# Substitutions in a minibinder against the IRS2 PTB domain

This site on the IRS-type PTB domain of human insulin receptor substrate 2 posed a mixed chemical problem. A strand offered backbone hydrogen bonds beside a patch of aromatic side chains, with both acidic and basic residues around them. A binder had to cover the nonpolar surface without leaving polar groups cut off from water and unpaired.

Target sequence: YREVWQVNLKPKGLGQSKNLTGVYRLCLSARTIGFVKLNCEQPSVTLQLMNIRRCGHSDSFFFIEVGRSAVTGPGELWMQADDSVVAQNIHETILEAMKALKELF

Starting binder, 77 residues: QGEIVFSGSSSSYQRRYARRALKLFRKYKALGADREAAQNAFMDFLRRLMYAKTEEEAEKAFEDFEKRLREIYKAQQ

Computed backbone of the complex, before any changes:
Amino acid sequence: YREVWQVNLKPKGLGQSKNLTGVYRLCLSARTIGFVKLNCEQPSVTLQLMNIRRCGHSDSFFFIEVGRSAVTGPGELWMQADDSVVAQNIHETILEAMKALKELF
Amino acid sequence: QGEIVFSGSSSSYQRRYARRALKLFRKYKALGADREAAQNAFMDFLRRLMYAKTEEEAEKAFEDFEKRLREIYKAQQ
């Protein structure tokens, strides 16, 4: 992975409907983000960066909206980082990865 | 800063209401409003703002958020 953060997935949107709640490692690769439980080696879910429609942060929260092609189907994941600085860092880093991916193709 | 930034297109009213809501949320946290309840209210507002198609819808979402924060704080008095 290029970057790893600890996040708390909230029971909103896909977190609720897909039972993706609690503490995870958010793992960024060149083309994907993975959500891996702290005691697991395999991701609970892997999302393609190209499937991200919108993302953003406010205070300590970060969110991702994905479209119909995502493995989860369309919806959003809401998560809380340790603080607002971390939430902003996650947001900016994922935006840079999405931009870099678009520039390759 | 703790500004809301939507990737993709966002309108000036979405940014304006996001800033107002963040200030209000932090005010109620500082007053000692129940942290979990206030956080849920703020997330619900951000979700409504994300899907608001008009400034009127954003304003309604903000008004509901403000009322909800007042109710959370009042219940603790």
């Amino acid at each position: 992975y290029r970057e790893v953060w600890q996040v708390n997935l909230k029971p909103k949107g896909l977190g609720q409907s897909k039972n993706l709640t609690g503490v995870y490692r958010l793992c960024l690769s060149a083309r994907t983000i993975g959500f891996v439980k702290l005691n697991c080696e395999q991701p609970s879910v892997t999302l393609q960066l190209m499937n991200i429609r919108r993302c953003g942060h406010s205070d300590s929260f970060f969110f991702i909206e994905v479209g119909r092609s995502a493995v989860t189907g369309p919806g959003e994941l809401w998560m809380q980082a340790d603080d607002s600085v971390v939430a902003q860092n996650i947001h900016e880093t994922i935006l840079e990865a999405m931009k870099a991916l678009k520039e390759l193709f | 800063q703790g500004e809301i930034v939507f990737s993709g297109s966002s309108s000036s009213y979405q940014r304006r209401y996001a800033r107002r809501a963040l200030k209000l949320f932090r005010k109620y946290k500082a007053l000692g409003a129940d942290r979990e309840a206030a956080q849920n209210a703020f997330m619900d507002f951000l979700r409504r703002l994300m899907y608001a198609k008009t400034e009127e819808e954003a304003e309604k979402a903000f008004e509901d958020f403000e009322k909800r924060l007042r109710e959370i704080y009042k219940a603790q008095q």

All structures and effects on binding were computed rather than measured, and may be mistaken.

In the starting model, the binder's first strand paired with target Cys55, its first helix met target Asp59, and its second helix lay across target Phe61, Phe63 and Trp78. Each variant was made from, and compared with, the current lead, initially this starting design.

## Gln1Ser + Phe6Met + Tyr51Lys

Computed against the starting design, Gln1Ser + Phe6Met + Tyr51Lys was negative for binding. Tyr51, on the binder's second helix, had hydrogen-bonded to target Glu65 and Glu76, whereas lysine only grazed Glu76 despite its complementary charge. In the binder's strand, methionine took over the phenylalanine's contact with target Phe63, and position 1 remained peripheral. Losing the tyrosine's bonds or the aromatic fit at position 6 could have explained the result. The starting design remained the current lead.

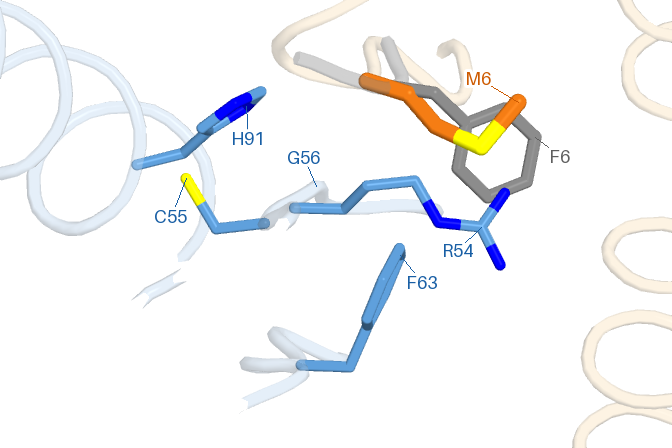
Phe6Met with target Arg54, Cys55, Phe63 and His91, showing the old side chain in gray, the new one in orange and target residues in blue. Throughout, dashed lines are the polar contacts of just the one model drawn; the text follows the consensus of the predictions, so the two can differ.

## Ile4Phe + Ala21Gly + Met50Leu

Under Ile4Phe + Ala21Gly + Met50Leu, the modelled interface became stronger. In the binder's strand, Ile4 had rested against target Ser58, and phenylalanine also reached Phe63 and Trp78. On the second helix, Leu50 kept methionine's contacts with target Arg54 and Phe63 but no longer lay against Glu65 and Glu76. Binder position 21 made no lasting contact either way. More aromatic packing, or less nonpolar surface against the acids, may have helped. All three substitutions were carried forward.

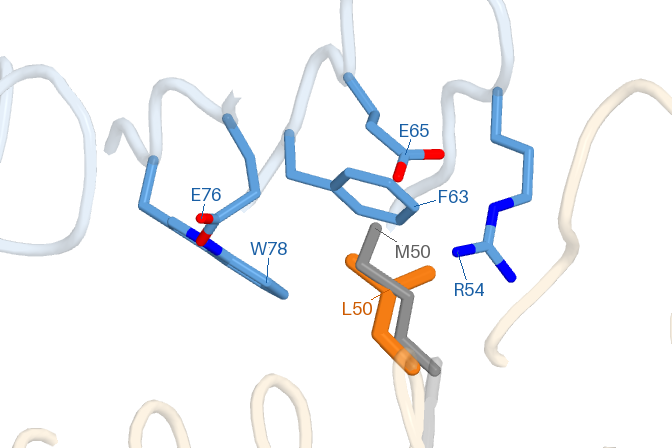
Met50Leu with target Arg54, Phe63, Glu65, Glu76 and Trp78.

## Glu3Gly + Ser7Tyr + Arg47Ser

With Glu3Gly + Ser7Tyr + Arg47Ser in place, the target was predicted to be held far more weakly. The hydroxyl of Ser7, in the binder's strand, had bonded to the backbone of target Cys55. Tyrosine kept the main-chain pairing and reached target Met98, but gave up that bond. On the second helix, Ser47 lost arginine's salt bridge to target Glu76, while binder Phe4 came away from target Ser58 and Phe63. These losses apparently outweighed a new backbone bond from binder Gly3 to target Ser58, and the variant was dropped.

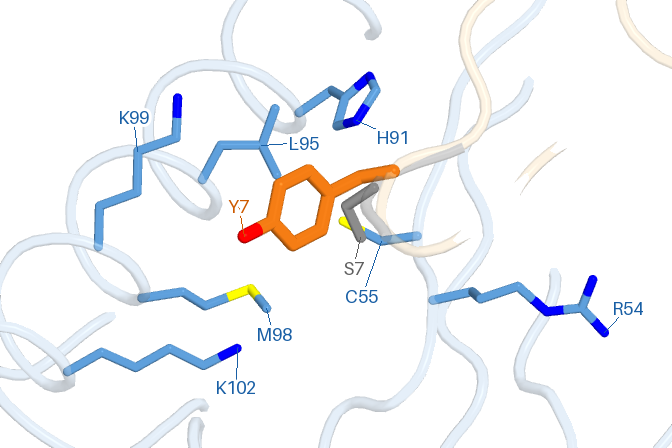
Ser7Tyr with target Cys55, His91, Leu95 and Met98.

## Glu3Asn + Val5Thr + Phe6Trp

When Glu3Asn + Val5Thr + Phe6Trp was introduced, predicted binding stayed about the same. In the binder's strand, Thr5 still touched target His91 and added a main-chain bond to His57, while Trp6 met target Phe63 as phenylalanine had. Binder Asn3 stayed at the margin, and Ser7 exchanged its side-chain bond to target Cys55 for one to His91. The larger ring found no new partner, which may be why it brought no evident gain. The current lead was unchanged.

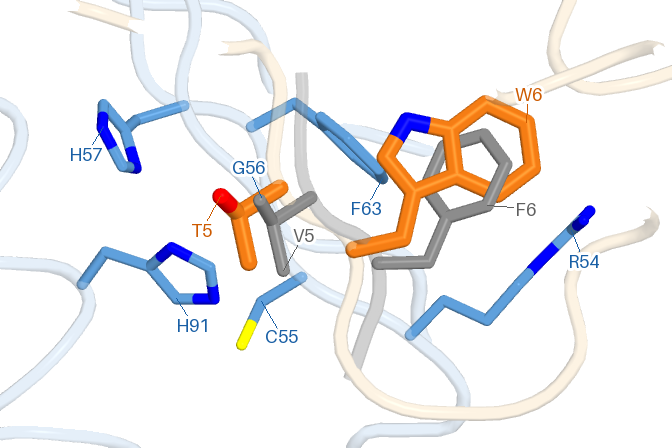
Val5Thr + Phe6Trp with target Cys55, His57, Phe63 and His91.

## Gln1Ser + Ser7Tyr + Lys29Val

The Gln1Ser + Ser7Tyr + Lys29Val variant was predicted to bind far less tightly than the current lead. Binder Tyr7 again lacked serine's side-chain bond to target Cys55, although it bonded to Lys102, and binder Ser1 bonded to target Gln88. On the first helix, Val29 could not keep the salt bridge to target Asp59. Binder Leu22 and Arg26 also left that residue, while Arg35 and Gln39 engaged it instead. A second large setback involving Tyr7 suggested that the ring suited this position poorly, though it was never tested alone. Nothing was carried forward.

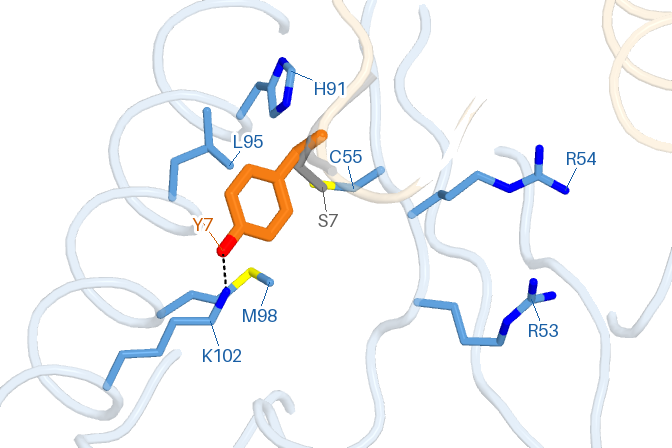
Ser7Tyr with target Cys55, Leu95, Met98 and Lys102.

## Val5Ala + Ser9Asn + Asn40Glu

Computed against the current lead, Val5Ala + Ser9Asn + Asn40Glu was flat for binding. In the binder's strand, Ala5 lost valine's contact with target His91 but paired with the backbone of His57. On the second helix, Glu40 turned a hydrogen bond with target Lys12 into a salt bridge, and loop residue 9 still only brushed target Arg54. Exposed salt bridges often add little because water competes for both charges, which may have applied here. The variant was not kept.

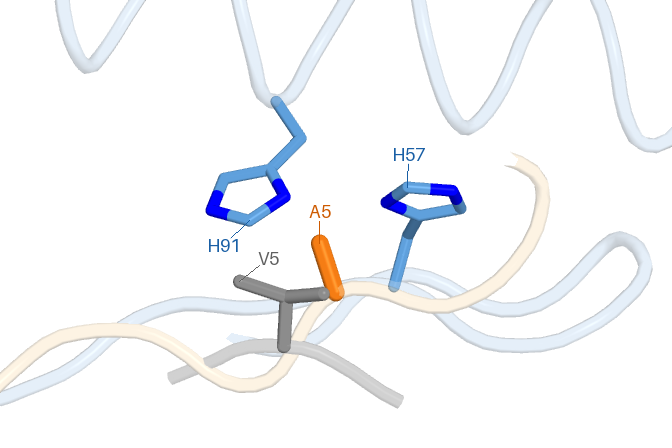
Val5Ala with target His57 and His91.

## Lys29Leu + Gln39Glu + Leu50Met

Under Lys29Leu + Gln39Glu + Leu50Met, the modelled interface became neither stronger nor weaker. Binder Leu29 lost the salt bridge to target Asp59. On the second helix, Glu39 stayed against target Phe61 and added a hydrogen bond to Gln80, while the restored Met50 again touched target Glu65 and Glu76. Either these effects cancelled, or the Lys29 bridge and the choice of leucine over methionine each mattered little. The current lead stood.

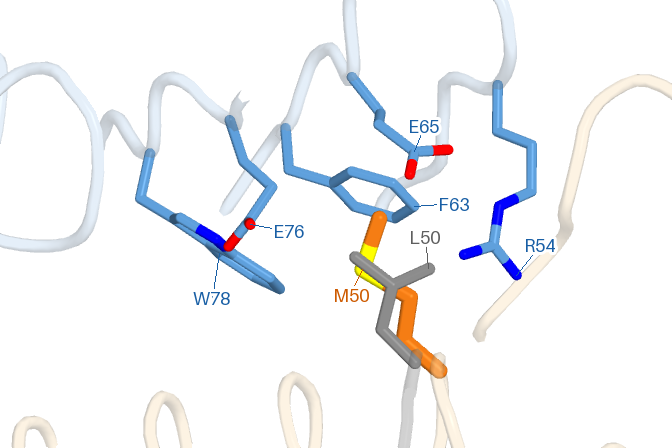
Leu50Met with target Arg54, Phe63, Glu65, Glu76 and Trp78.

## Met43Leu

With Met43Leu in place, the target was predicted to be held more tightly. In the current lead, this second-helix methionine had touched target Lys10 and Phe61. Leucine kept both and added Lys12 and Trp78. Its branched, less flexible side chain probably fitted better among the aromatic rings and the nonpolar stems of the lysines. As the only substitution, Met43Leu could be credited with the gain, and it was carried forward.

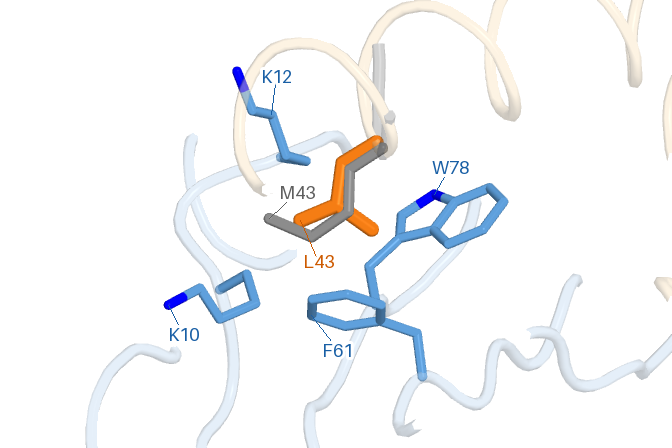
Met43Leu with target Lys10, Lys12, Phe61 and Trp78.

## Ser7Leu + Leu22Asn + Arg47Lys

When Ser7Leu + Leu22Asn + Arg47Lys was introduced, predicted binding probably weakened. Binder Leu7 reached target Leu95 and Met98 but had no hydroxyl for the Cys55 backbone. On the first helix, Asn22 largely lost leucine's contact with target Asp59, whereas Lys47 on the second preserved the salt bridge to target Glu76. Positions 7 and 22 therefore seemed the likelier sources of any loss. The variant was set aside.

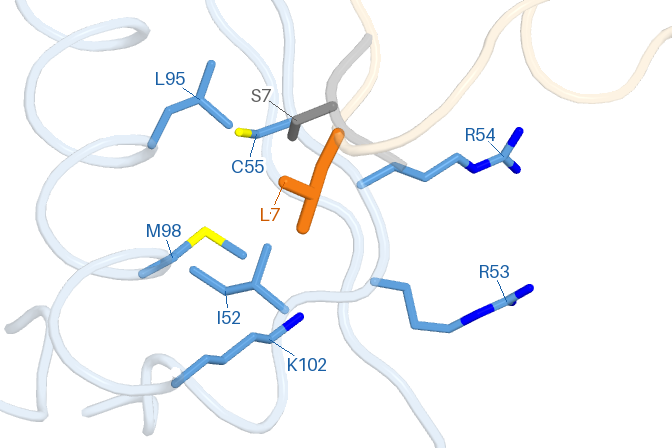
Ser7Leu with target Cys55, Leu95, Met98 and Lys102.

## Gly2Glu

The Gly2Glu variant was predicted to bind about as tightly as the current lead. In the binder's N-terminal loop, glycine had skimmed target His57, Ser58 and Gln88, and glutamate skimmed only His57. Binder residues 3 to 5 gained backbone hydrogen bonds with no evident benefit, so the contacts did not fully explain the outcome. Glycine was retained.

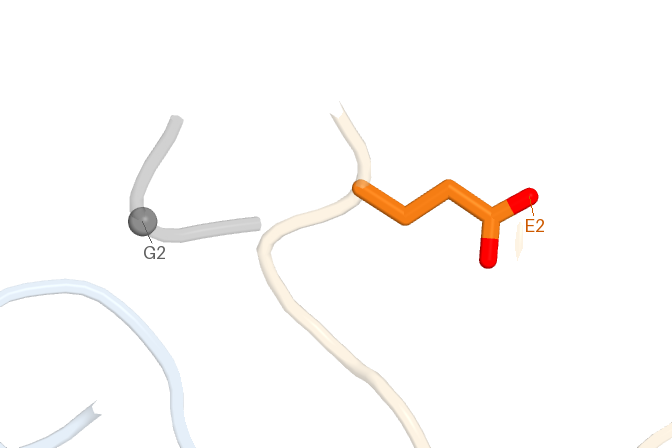
Gly2Glu, with the old binder laid onto the new pose and no target residue near enough to be drawn.

## Ser9Asn + Asn40Glu + Phe42His

Computed against the current lead, Ser9Asn + Asn40Glu + Phe42His was negative for binding. On the binder's second helix, Phe42 had rested on target Ser58 and Phe61, and histidine kept only Ser58. Binder Glu40 again formed a salt bridge with target Lys12, but Asn9 made no lasting contact and Ser7 lost its hydrogen bonds to target Cys55. The disrupted strand pairing, perhaps together with reduced aromatic packing, may have caused the loss. The current lead was kept.

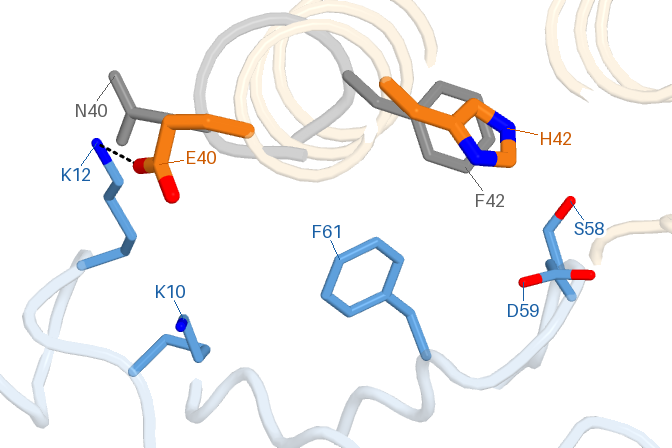
Asn40Glu + Phe42His with target Lys10, Lys12, Ser58, Asp59 and Phe61.

## Val5Ala + Ser9Pro + Ser10Val

Under Val5Ala + Ser9Pro + Ser10Val, the modelled interface became stronger. The two serines in the loop after the binder's strand had made little or no contact. Pro9 now lay against target Arg53 and Arg54, and Val10 against Arg54. Binder Ala5 kept the main-chain bond to target His57 but lost valine's packing against His57 and His91. Since Val5Ala had appeared in a neutral variant, the loop was the likelier source of the gain, perhaps through covering the arginine stems and stiffening the backbone. All three substitutions were carried forward.

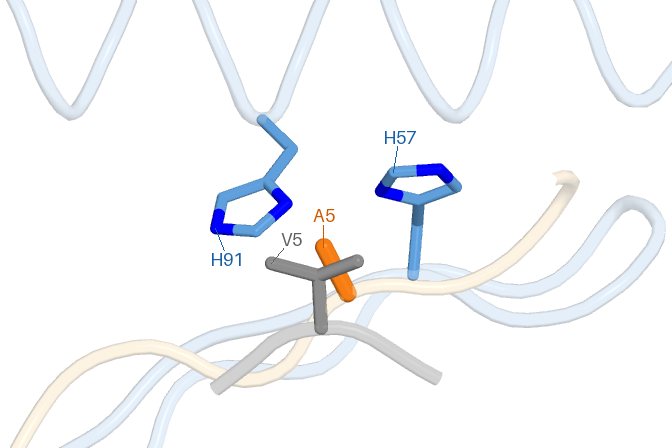
Val5Ala beside target His57 and His91.

## Arg15Ile + Phe42His + Arg47Val

With Arg15Ile + Phe42His + Arg47Val in place, the target was predicted to be held about equally tightly. Binder His42 only grazed the surface that phenylalanine had covered, and Val47 lost the salt bridge to target Glu76. Position 15, on the first helix, stayed out of contact. Some contacts appeared elsewhere, including a bond from binder Gln39 to target Gln80, but they did not clearly explain why the losses were tolerated. The current lead was unchanged.

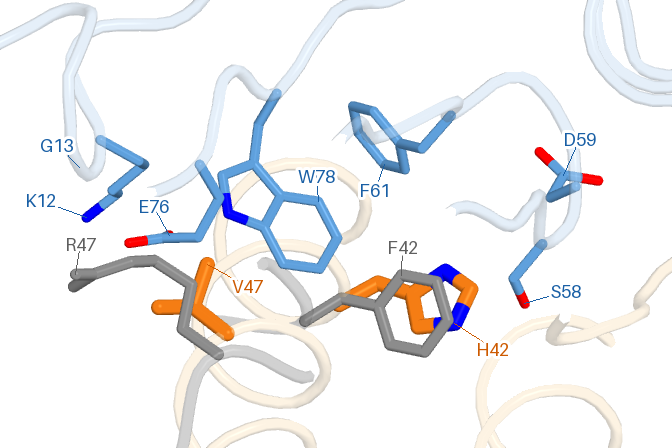
Phe42His + Arg47Val with target Lys12, Ser58, Phe61, Glu76 and Trp78.

## Arg47Val

When Arg47Val was introduced alone, predicted binding weakened. Valine still touched target Lys12 and Trp78 but could not pair with Glu76, and binder Pro9 and Val10 lost their packing against target Arg53 and Arg54, respectively. The salt bridge therefore seemed useful, although the other substitutions in the preceding variant had apparently offset its loss. Arginine was retained.

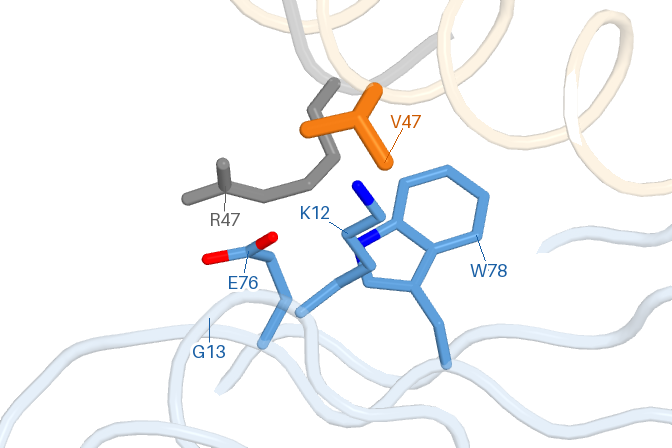
Arg47Val with target Lys12, Gly13, Glu76 and Trp78.

## Ile4Phe + Val5Ala + Ser9Pro + Ser10Val + Ala21Gly + Met43Leu + Met50Leu

The best design combined these seven substitutions. Its interface was modelled with confidence, and its predicted binding was far better than that of the starting design.

Final sequence: QGEFAFSGPVSSYQRRYARRGLKLFRKYKALGADREAAQNAFLDFLRRLLYAKTEEEAEKAFEDFEKRLREIYKAQQ

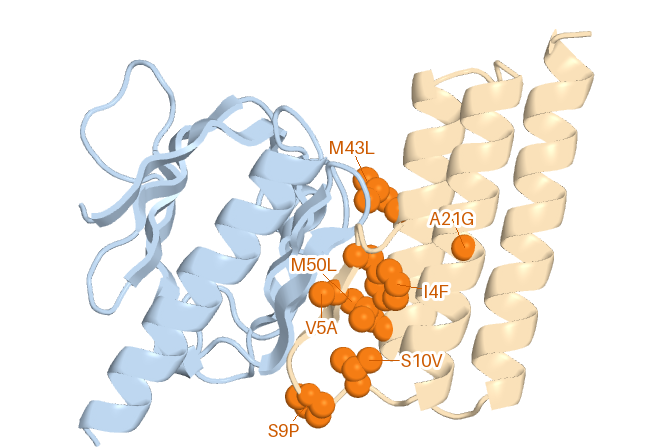
The final complex, with the target in pale blue, the binder in pale orange and side chains that differ from the start as orange spheres.

The predictions favored a binder strand paired with target His57 and Cys55 through positions 5 and 7, with aromatic residues at 4 and 6 and a small hydrogen-bonding serine at 7. Nonpolar residues at binder positions 9 and 10 extended the interface over target Arg53 and Arg54, while the first helix surrounded target Asp59.

On the binder's second helix, the clearest predicted preferences were leucine at 43, against target Phe61 and Trp78, and a long, positively charged side chain at 47, reaching target Glu76. Less direct evidence supported leucine or methionine at 50 and a hydrogen-bonding tyrosine at 51.

The predictions argued against a short, uncharged residue at binder position 47 and, from combined substitutions only, against bulk at 7 or lysine at 51. Adding acidic residues at 2, 39 or 40 brought no evident gain, even where they formed new polar contacts.